# Fitting an antibody to the surface of ThiS

How can an antibody cover a hydrophobic patch without stranding the charges beside it? This site on the thiamine biosynthesis protein ThiS mixes alanine, valine and leucine with glutamates, an arginine and exposed backbone. Burying the nonpolar groups is favorable, but polar groups that lose their water need new partners.

Target sequence: MTSSSSVHHSLSATPAPAPAASPAPGSSTHTVSVNGQPRDVAAGTTLDTLVTTLTAAPSGVAAAVNETVVPRAEWPGTLLGEGDRVEVLTAVQGG

Starting antibody Fv: VH: QVQLQESGPGLVKPSQTLSLTCSFSGFSVDASGVANGWIRQPSGKGLEWLAHIIIKNLKGYNPSLKSRLTISKDTSKNQVSLKITSVTAADTAVYFCARGDWVYLSYDSWGQGTLVTVSS VL: DIQMTQSTSSLSASVGDRVTITCRASQSIYGDLNWYQQKPGKAVKLLIYWASSLQSGVPSRFSGSGSGTDYTLTISSLQQEDFATYFCQQSGYTPLTFGQGTKLEIK

Backbone model:
Amino acid sequence: MTSSSSVHHSLSATPAPAPAASPAPGSSTHTVSVNGQPRDVAAGTTLDTLVTTLTAAPSGVAAAVNETVVPRAEWPGTLLGEGDRVEVLTAVQGG
Amino acid sequence: QVQLQESGPGLVKPSQTLSLTCSFSGFSVDASGVANGWIRQPSGKGLEWLAHIIIKNLKGYNPSLKSRLTISKDTSKNQVSLKITSVTAADTAVYFCARGDWVYLSYDSWGQGTLVTVSS
Amino acid sequence: DIQMTQSTSSLSASVGDRVTITCRASQSIYGDLNWYQQKPGKAVKLLIYWASSLQSGVPSRFSGSGSGTDYTLTISSLQQEDFATYFCQQSGYTPLTFGQGTKLEIK
């Protein structure tokens, strides 16, 4: 059974709407880097959820947070926070 | 054929830094899908995983030794190295380098091991 | 750390026997388990990865099974070259951890 994880910080603030469309992803988001590119994720997003969003590959995926490799069983328990640097590598083209 | 060979000092004095090098032939240390690691086995005891490194210098360390361990690779020499600082008698072991799969973190190729003794 | 327990440290058997070696994790590792064979003077050999996948070049008499916390390596008909020490390793959690080994000896 995988460890479950959750973010205890519950934020109710939404960005103030301007007349132009703005992203309003519910209560709050964090900006992370995924393979060097900025990406917003909802508060409480785990590494498992992020990887599933990025690839449907049934195998051949490795992940790291802040230059530390995270084994697959730890992904559901690995909460992503503001400024985290995530690398997601697939076996087809790793570098 | 993939070949791995450990090189180490044999004897190290307490408080010194132990430096180990693994030389690889038959594949690149920077290959996609590969995790290169170090495992040790004290005499008469079980195996202890120390560290691994994959491409882009992404690393993992055994937390019980993390402050003392540095894993690195030199792609021009096709080598992976491990340093262990502040050694004690508890660091006496046979040290293995290994090549593995970065998804399963299984080690499909191992060196023969090199004995390191920490003794006054 | 995930403790990997091989309850039997030494096992005696004869050529032709069916042998099972067990490994228990201190918590679920979700099939992230590998099996190795170690002989004195020889490089360690991967037999099974991901609980039940046979490594290339390993004879089909070796098989792995299990889930959750309980895993088994089976040798269906023991051969002379199979007398060795066998150990499991979990790869789901940092640090990666090994069982203490089961030595398979000639009866």

All complexes described here are computer models, so structures and binding outcomes are predictions, not measurements. Numbering is sequential along each chain and follows no antibody scheme.

At the start, heavy-chain CDR-H2 and CDR-H3 cover target Val69, Leu89 and their neighbors, while light-chain CDR-L3 meets target Ala73 and Glu74. Salt bridges join heavy-chain Lys56 to target Glu87 and light-chain Asp32 to target Arg72. Each step modifies the best design so far and is judged against it. Only improvements carry forward.

## Step 1: heavy-chain L58R

Problem: Is L58R a predicted gain, loss or wash?

Solution: A large loss. In CDR-H2, Leu58 rests against target Ala64, Glu67 and Glu87. Arginine might seem suited to the glutamates, but the variant has no reliable pose, suggesting that fit matters more here than opposite charge.

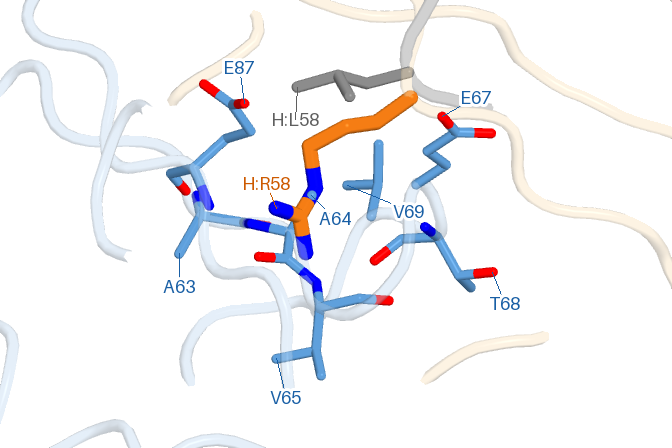
Heavy-chain L58R overlaid on the earlier pose near target Ala64, Glu67 and Glu87, with the old side chain gray, the new one orange and target residues blue. Only one of the repeated predictions is pictured each time, with dashes for its possible hydrogen bonds; the description keeps to bonds found in a majority of the models.

## Step 2: heavy-chain L58I/K59F, light-chain S28L

Problem: I need predicted binding at least equal to the best design so far. Does this variant clear that bar?

Solution: No, it falls short. Heavy-chain Ile58 keeps leucine's partners, but Phe59 holds the backbone of target Glu67 without also bonding to Val69. The pose shifts, and heavy-chain Val103 leaves target Arg72. Light-chain position 28 makes no lasting contact either way. The lost hydrogen bond may contribute, though no mutation is isolated.

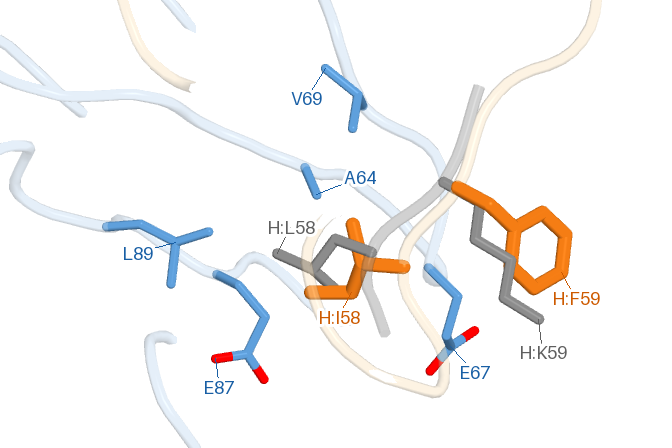
Heavy-chain L58I/K59F beside target Ala64, Glu67, Val69 and Glu87.

## Step 3: heavy-chain S32Q/K59A, light-chain G92Y

Problem: Is this variant predicted to be affinity-enhancing, affinity-reducing or neutral?

Solution: Strongly affinity-reducing, with no dependable pose. Heavy-chain Ser32 only grazes target Thr90, whereas heavy-chain Lys59 and light-chain Gly92 both bond to target backbone. Replacing glycine with tyrosine could crowd target Ala73, but the blame cannot be divided.

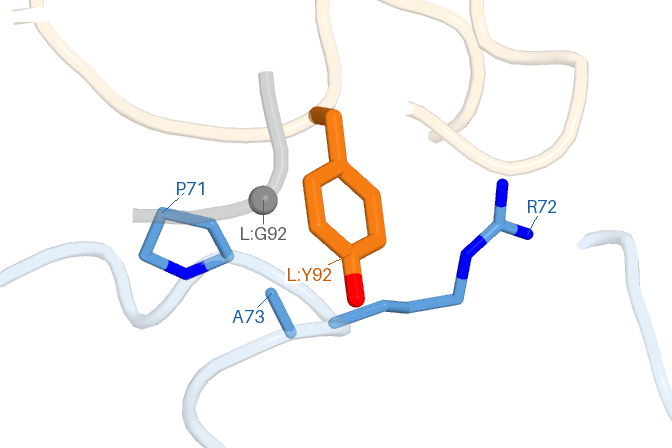
Light-chain G92Y near target Pro71, Arg72 and Ala73.

## Step 4: heavy-chain K59D

Problem: What consequence does K59D have for binding?

Solution: Predicted binding becomes much weaker. Lys59 pairs its backbone with target Glu67 and Val69, and the aspartate variant cannot be placed with confidence. A side chain can matter even where the backbone makes the contact: here, a negative charge plausibly repels Glu67.

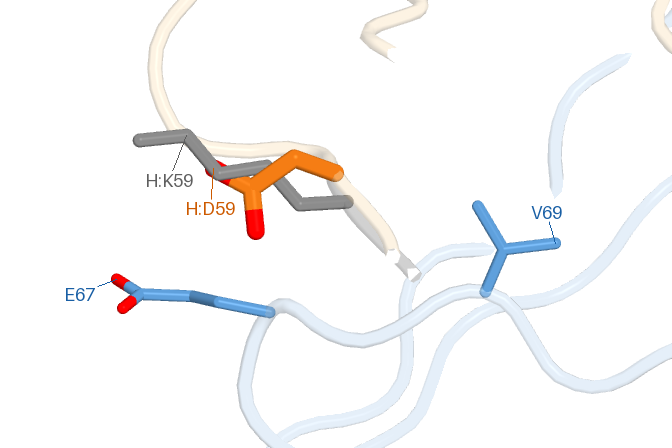
Heavy-chain K59D with target Glu67 and Val69.

## Step 5: light-chain Y30R

Problem: Could you tell me whether Y30R tends to improve or spoil binding?

Solution: It is predicted to spoil it badly. Tyr30 in CDR-L1 merely brushes target Ala73, yet arginine leaves no convincing pose. So faint a contact does not explain the loss.

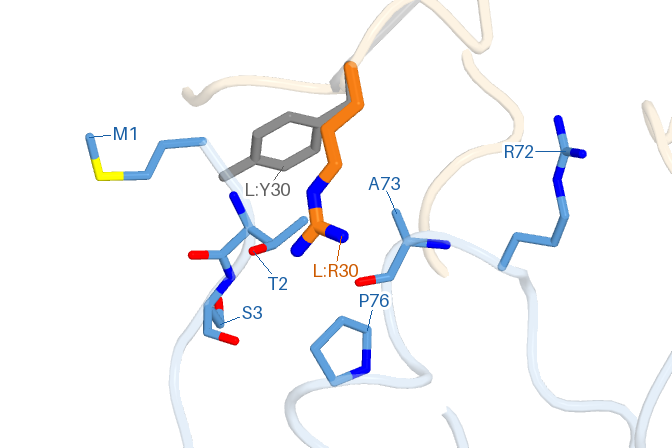
Light-chain Y30R overlaid on the earlier pose near target Arg72, Ala73 and Pro76.

## Step 6: heavy-chain K59L, light-chain S28R/Y93K

Problem: A quick check on this combination: gain, loss or wash?

Solution: A large predicted loss, with the pose unresolved. Light-chain Tyr93 lies against target Ala73 and Glu74, and lysine may be a poor substitute for its flat ring. Changes at backbone-pairing heavy-chain Lys59 and noncontacting light-chain Ser28 leave the cause uncertain.

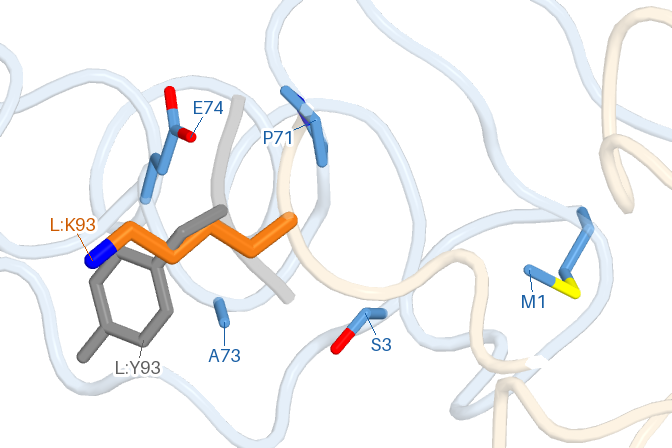
Light-chain Y93K near target Pro71, Ala73 and Glu74.

## Step 7: light-chain Y30S/G92A/Y93R

Problem: Does this variant at least match the best design so far?

Solution: No, its predicted binding falls far short. All three original residues meet target Ala73: Tyr30 lightly, Gly92 through its backbone and Tyr93 by packing. No trustworthy pose remains, perhaps because the mutations together undo the fit against this helix.

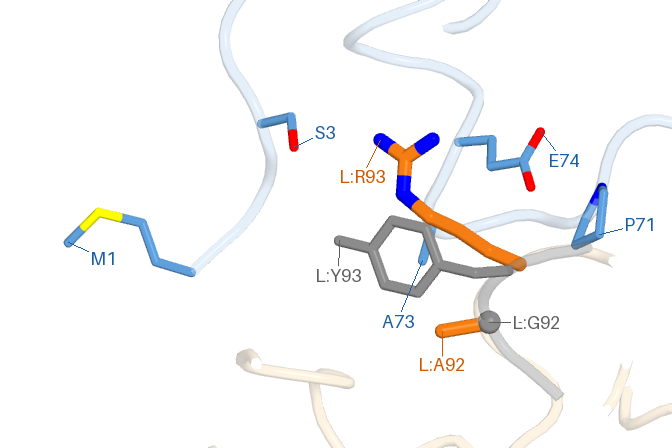
Light-chain G92A/Y93R overlaid on the earlier pose near target Pro71, Ala73 and Glu74.

## Step 8: heavy-chain S32W

Problem: Should S32W be classed as enhancing, reducing or neutral for predicted affinity?

Solution: Enhancing, and it carries forward. Where serine in CDR-H1 hardly reaches target Thr90, tryptophan lies along target Leu89 through Gln93 and hydrogen-bonds to the backbone of Thr90 and Ala91. This wider coverage probably explains the gain. Elsewhere, light-chain Tyr30 settles onto target Ala73, while heavy-chain Val103 loses target Arg72.

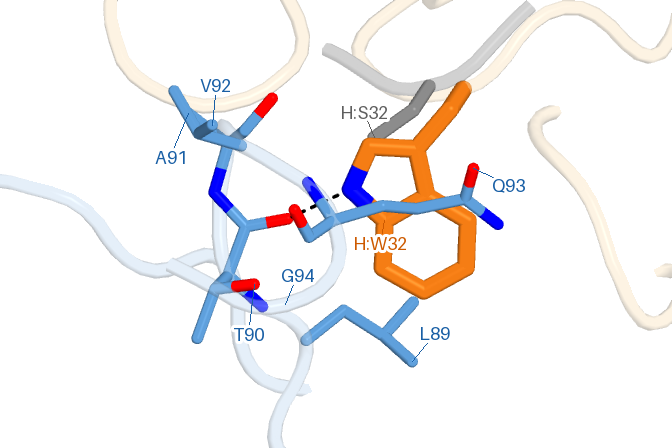
Heavy-chain S32W beside target Leu89 through Gly94.

## Step 9: heavy-chain V103A

Problem: What does V103A do to binding?

Solution: Predicted binding becomes stronger, and V103A is kept alongside S32W. Alanine preserves the CDR-H3 contacts with target Gly60 and Val61. Heavy-chain Trp102 gains a hydrogen bond to the Gly60 backbone, and heavy-chain Tyr104 now touches and hydrogen-bonds to target Ser59. The smaller residue may let this version of the loop sit closer.

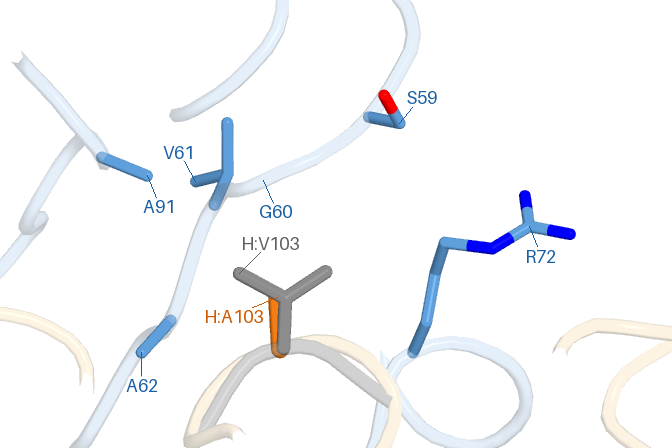
Heavy-chain V103A near target Ser59, Gly60 and Val61.

## Step 10: heavy-chain L58T, light-chain S91F/Y93L

Problem: Are these mutations expected to improve or spoil binding?

Solution: To spoil it severely, leaving no reliable pose. Heavy-chain Leu58 and light-chain Tyr93 both give up packing surface, while light-chain Ser91, which skims target Pro71, becomes bulky. Either lost packing or crowding could be responsible.

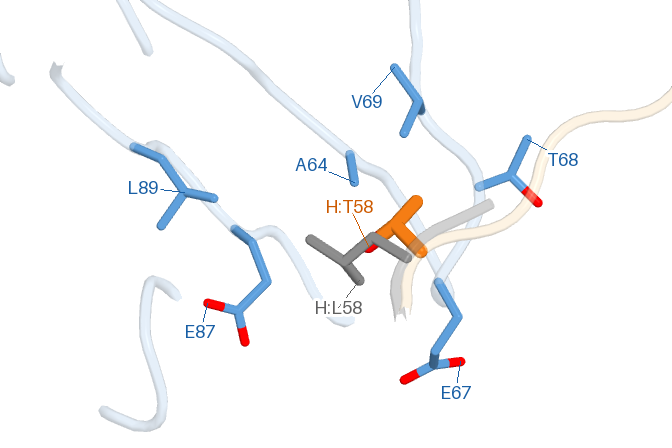
Heavy-chain L58T overlaid on the earlier pose near target Ala64, Glu67 and Glu87.

## Step 11: heavy-chain Y104S

Problem: Does Y104S come out as a gain, a loss or a wash?

Solution: A large predicted loss. Tyr104 offers target Ser59 both packing and a hydrogen bond, and with serine the pose becomes uncertain. Serine keeps a hydroxyl but probably lacks the reach, and the ring may also support CDR-H3.

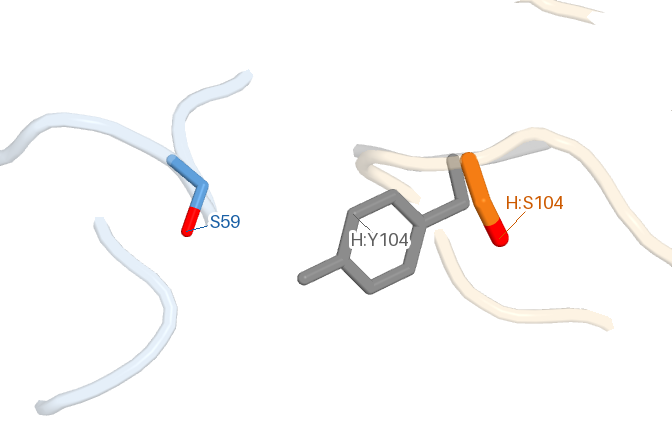
Heavy-chain Y104S with target Ser59.

## Step 12: heavy-chain L58T, light-chain Y30V/S91R

Problem: The bar is the best design so far. Is this variant predicted to clear it?

Solution: No, it misses widely. Threonine again replaces the well-packed heavy-chain Leu58, while light-chain Tyr30 and Ser91 have only glancing contacts with target Ala73 and Pro71 beforehand. No clear pose emerges. L58T, shared with step 10, is a suspect but is not tested alone.

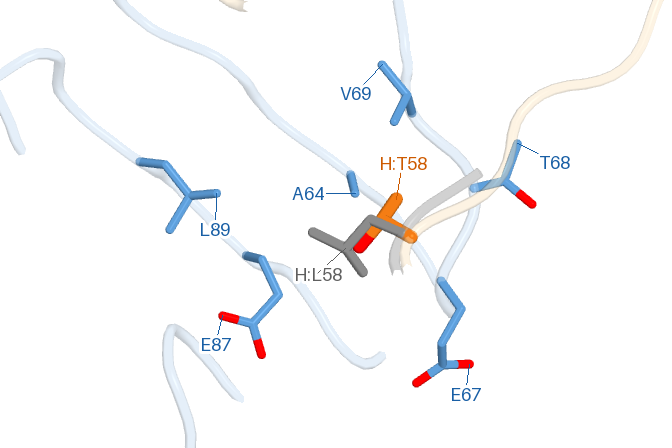
Heavy-chain L58T superimposed on the earlier pose beside target Ala64, Glu87 and Leu89.

## Step 13: heavy-chain W32S/I55P/W102M

Problem: Is this trio affinity-enhancing, affinity-reducing or neutral?

Solution: Affinity-enhancing in the prediction, and all three mutations carry forward. Trp32, by now contacting just target Thr90 and Ala91, gives way to a serine that bonds to the backbone of target Val92. Pro55 keeps isoleucine's contact with target Leu89. Met102 loses tryptophan's hydrogen bond to target Gly60 but retains Ala62, Leu89 and Thr90 and adds Ala91.

Heavy-chain Ile54 and Leu58 also reach target Leu89, while heavy-chain Tyr104 stops packing against target Ser59. Slimmer side chains may let the loops close around Leu89, though no single mutation can take the credit.

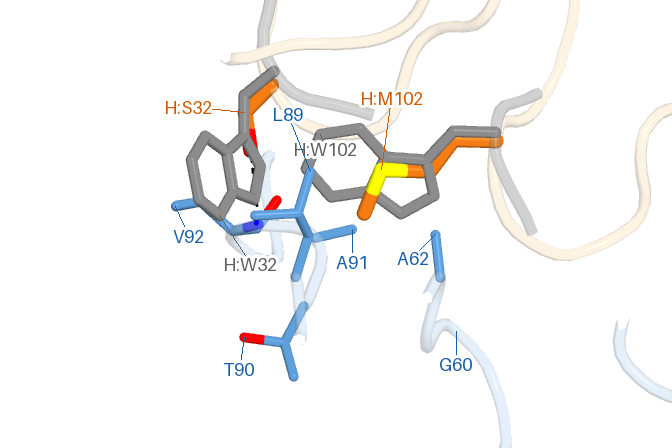
Heavy-chain W32S/W102M near target Ala62 and Leu89 through Val92.

## Step 14: heavy-chain S32Y

Problem: What consequence does S32Y have for predicted binding?

Solution: Essentially none, so serine stays. Tyrosine trades the hydrogen bond to target Val92 for faint contact with Leu89 and Thr90, and heavy-chain Ile54 loses Leu89. The contacts do not explain why this costs so little.

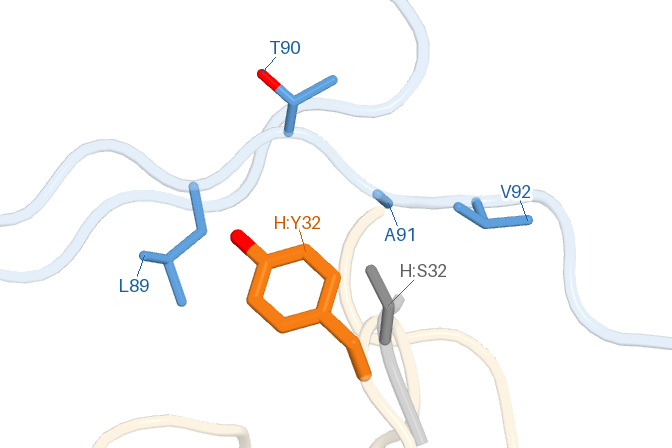
Heavy-chain S32Y beside target Leu89 through Val92.

## Step 15: heavy-chain L58Y

Problem: Would L58Y tend to improve or spoil binding?

Solution: It tends to spoil predicted binding. Tyrosine keeps leucine's partners and adds a hydrogen bond to target Glu87, but heavy-chain Pro55 loses target Leu89. The larger ring may disturb neighboring packing by more than the new bond repays.

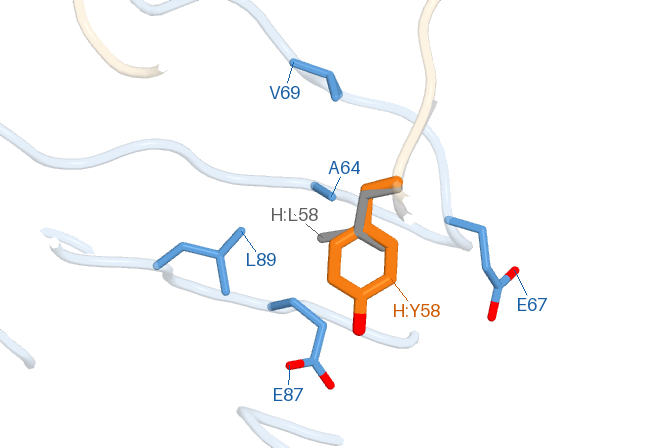
Heavy-chain L58Y among target Ala64, Glu67, Glu87 and Leu89.

## Step 16: heavy-chain A103V

Problem: A quick check on A103V: gain, loss or wash?

Solution: A predicted wash, so alanine stays. Both residues sit against target Gly60 and Val61. Alanine's advantage in step 9 apparently depends on its surroundings, which then include heavy-chain Trp102.

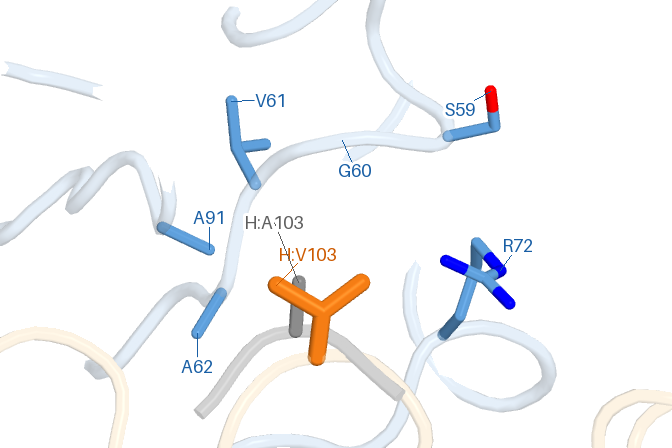
Heavy-chain A103V near target Gly60, Val61 and Ala62.

## Step 17: heavy-chain L58G, light-chain D32G/Y93A

Problem: Is this variant expected to bind at least as well as the best design so far?

Solution: No, it falls far short. Heavy-chain Gly58 retains only a trace of contact with target Glu67. Light-chain Gly32 loses the salt bridge to target Arg72, and light-chain Ala93 keeps target Glu74 but not Ala73. The pose shifts, taking heavy-chain Ile54, Pro55 and Lys56 off target Leu89. New contacts, including heavy-chain Met102 with target Val69, apparently cannot compensate.

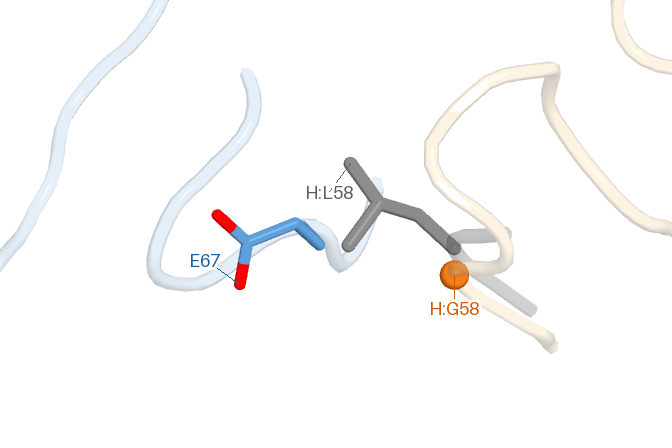
Heavy-chain L58G near target Glu67, with the old binder overlaid on the new pose.

## What this target wants

The best design overall comes from step 13 and is predicted to bind far better than the start. It carries heavy-chain I55P/W102M/V103A, with heavy-chain position 32 back at serine.

Final sequence: VH: QVQLQESGPGLVKPSQTLSLTCSFSGFSVDASGVANGWIRQPSGKGLEWLAHIIPKNLKGYNPSLKSRLTISKDTSKNQVSLKITSVTAADTAVYFCARGDMAYLSYDSWGQGTLVTVSS VL: DIQMTQSTSSLSASVGDRVTITCRASQSIYGDLNWYQQKPGKAVKLLIYWASSLQSGVPSRFSGSGSGTDYTLTISSLQQEDFATYFCQQSGYTPLTFGQGTKLEIK

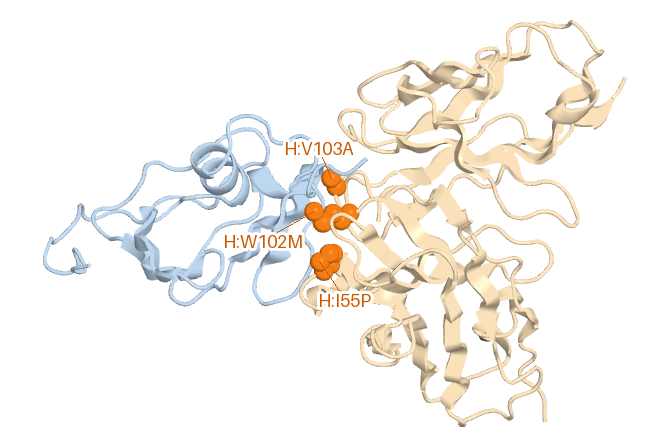
The final complex, with the target pale blue, the binder pale orange and side chains that differ from the start as orange spheres.

The predictions favor a close nonpolar fit around target Leu89, supplied by heavy-chain Ile54, Pro55, Leu58 and Met102. At position 58, leucine beats both arginine and tyrosine despite the nearby glutamates. Around this core, the favored designs keep salt bridges from heavy-chain Lys56 to target Glu87 and from light-chain Asp32 to target Arg72, plus backbone pairing through heavy-chain Lys59 and light-chain Gly92.

They also favor tyrosine at heavy-chain 104 and light-chain 30, although the final contacts alone would not show their importance. Light-chain Tyr93 appears to suit the target helix, but it is only ever changed with other residues. In the final setting, heavy-chain 32 accepts serine or tyrosine, and heavy-chain 103 accepts alanine or valine.

The predictions argue against aspartate at heavy-chain 59, against arginine at light-chain 30, and against giving up snug packing for an extra charge or hydrogen bond.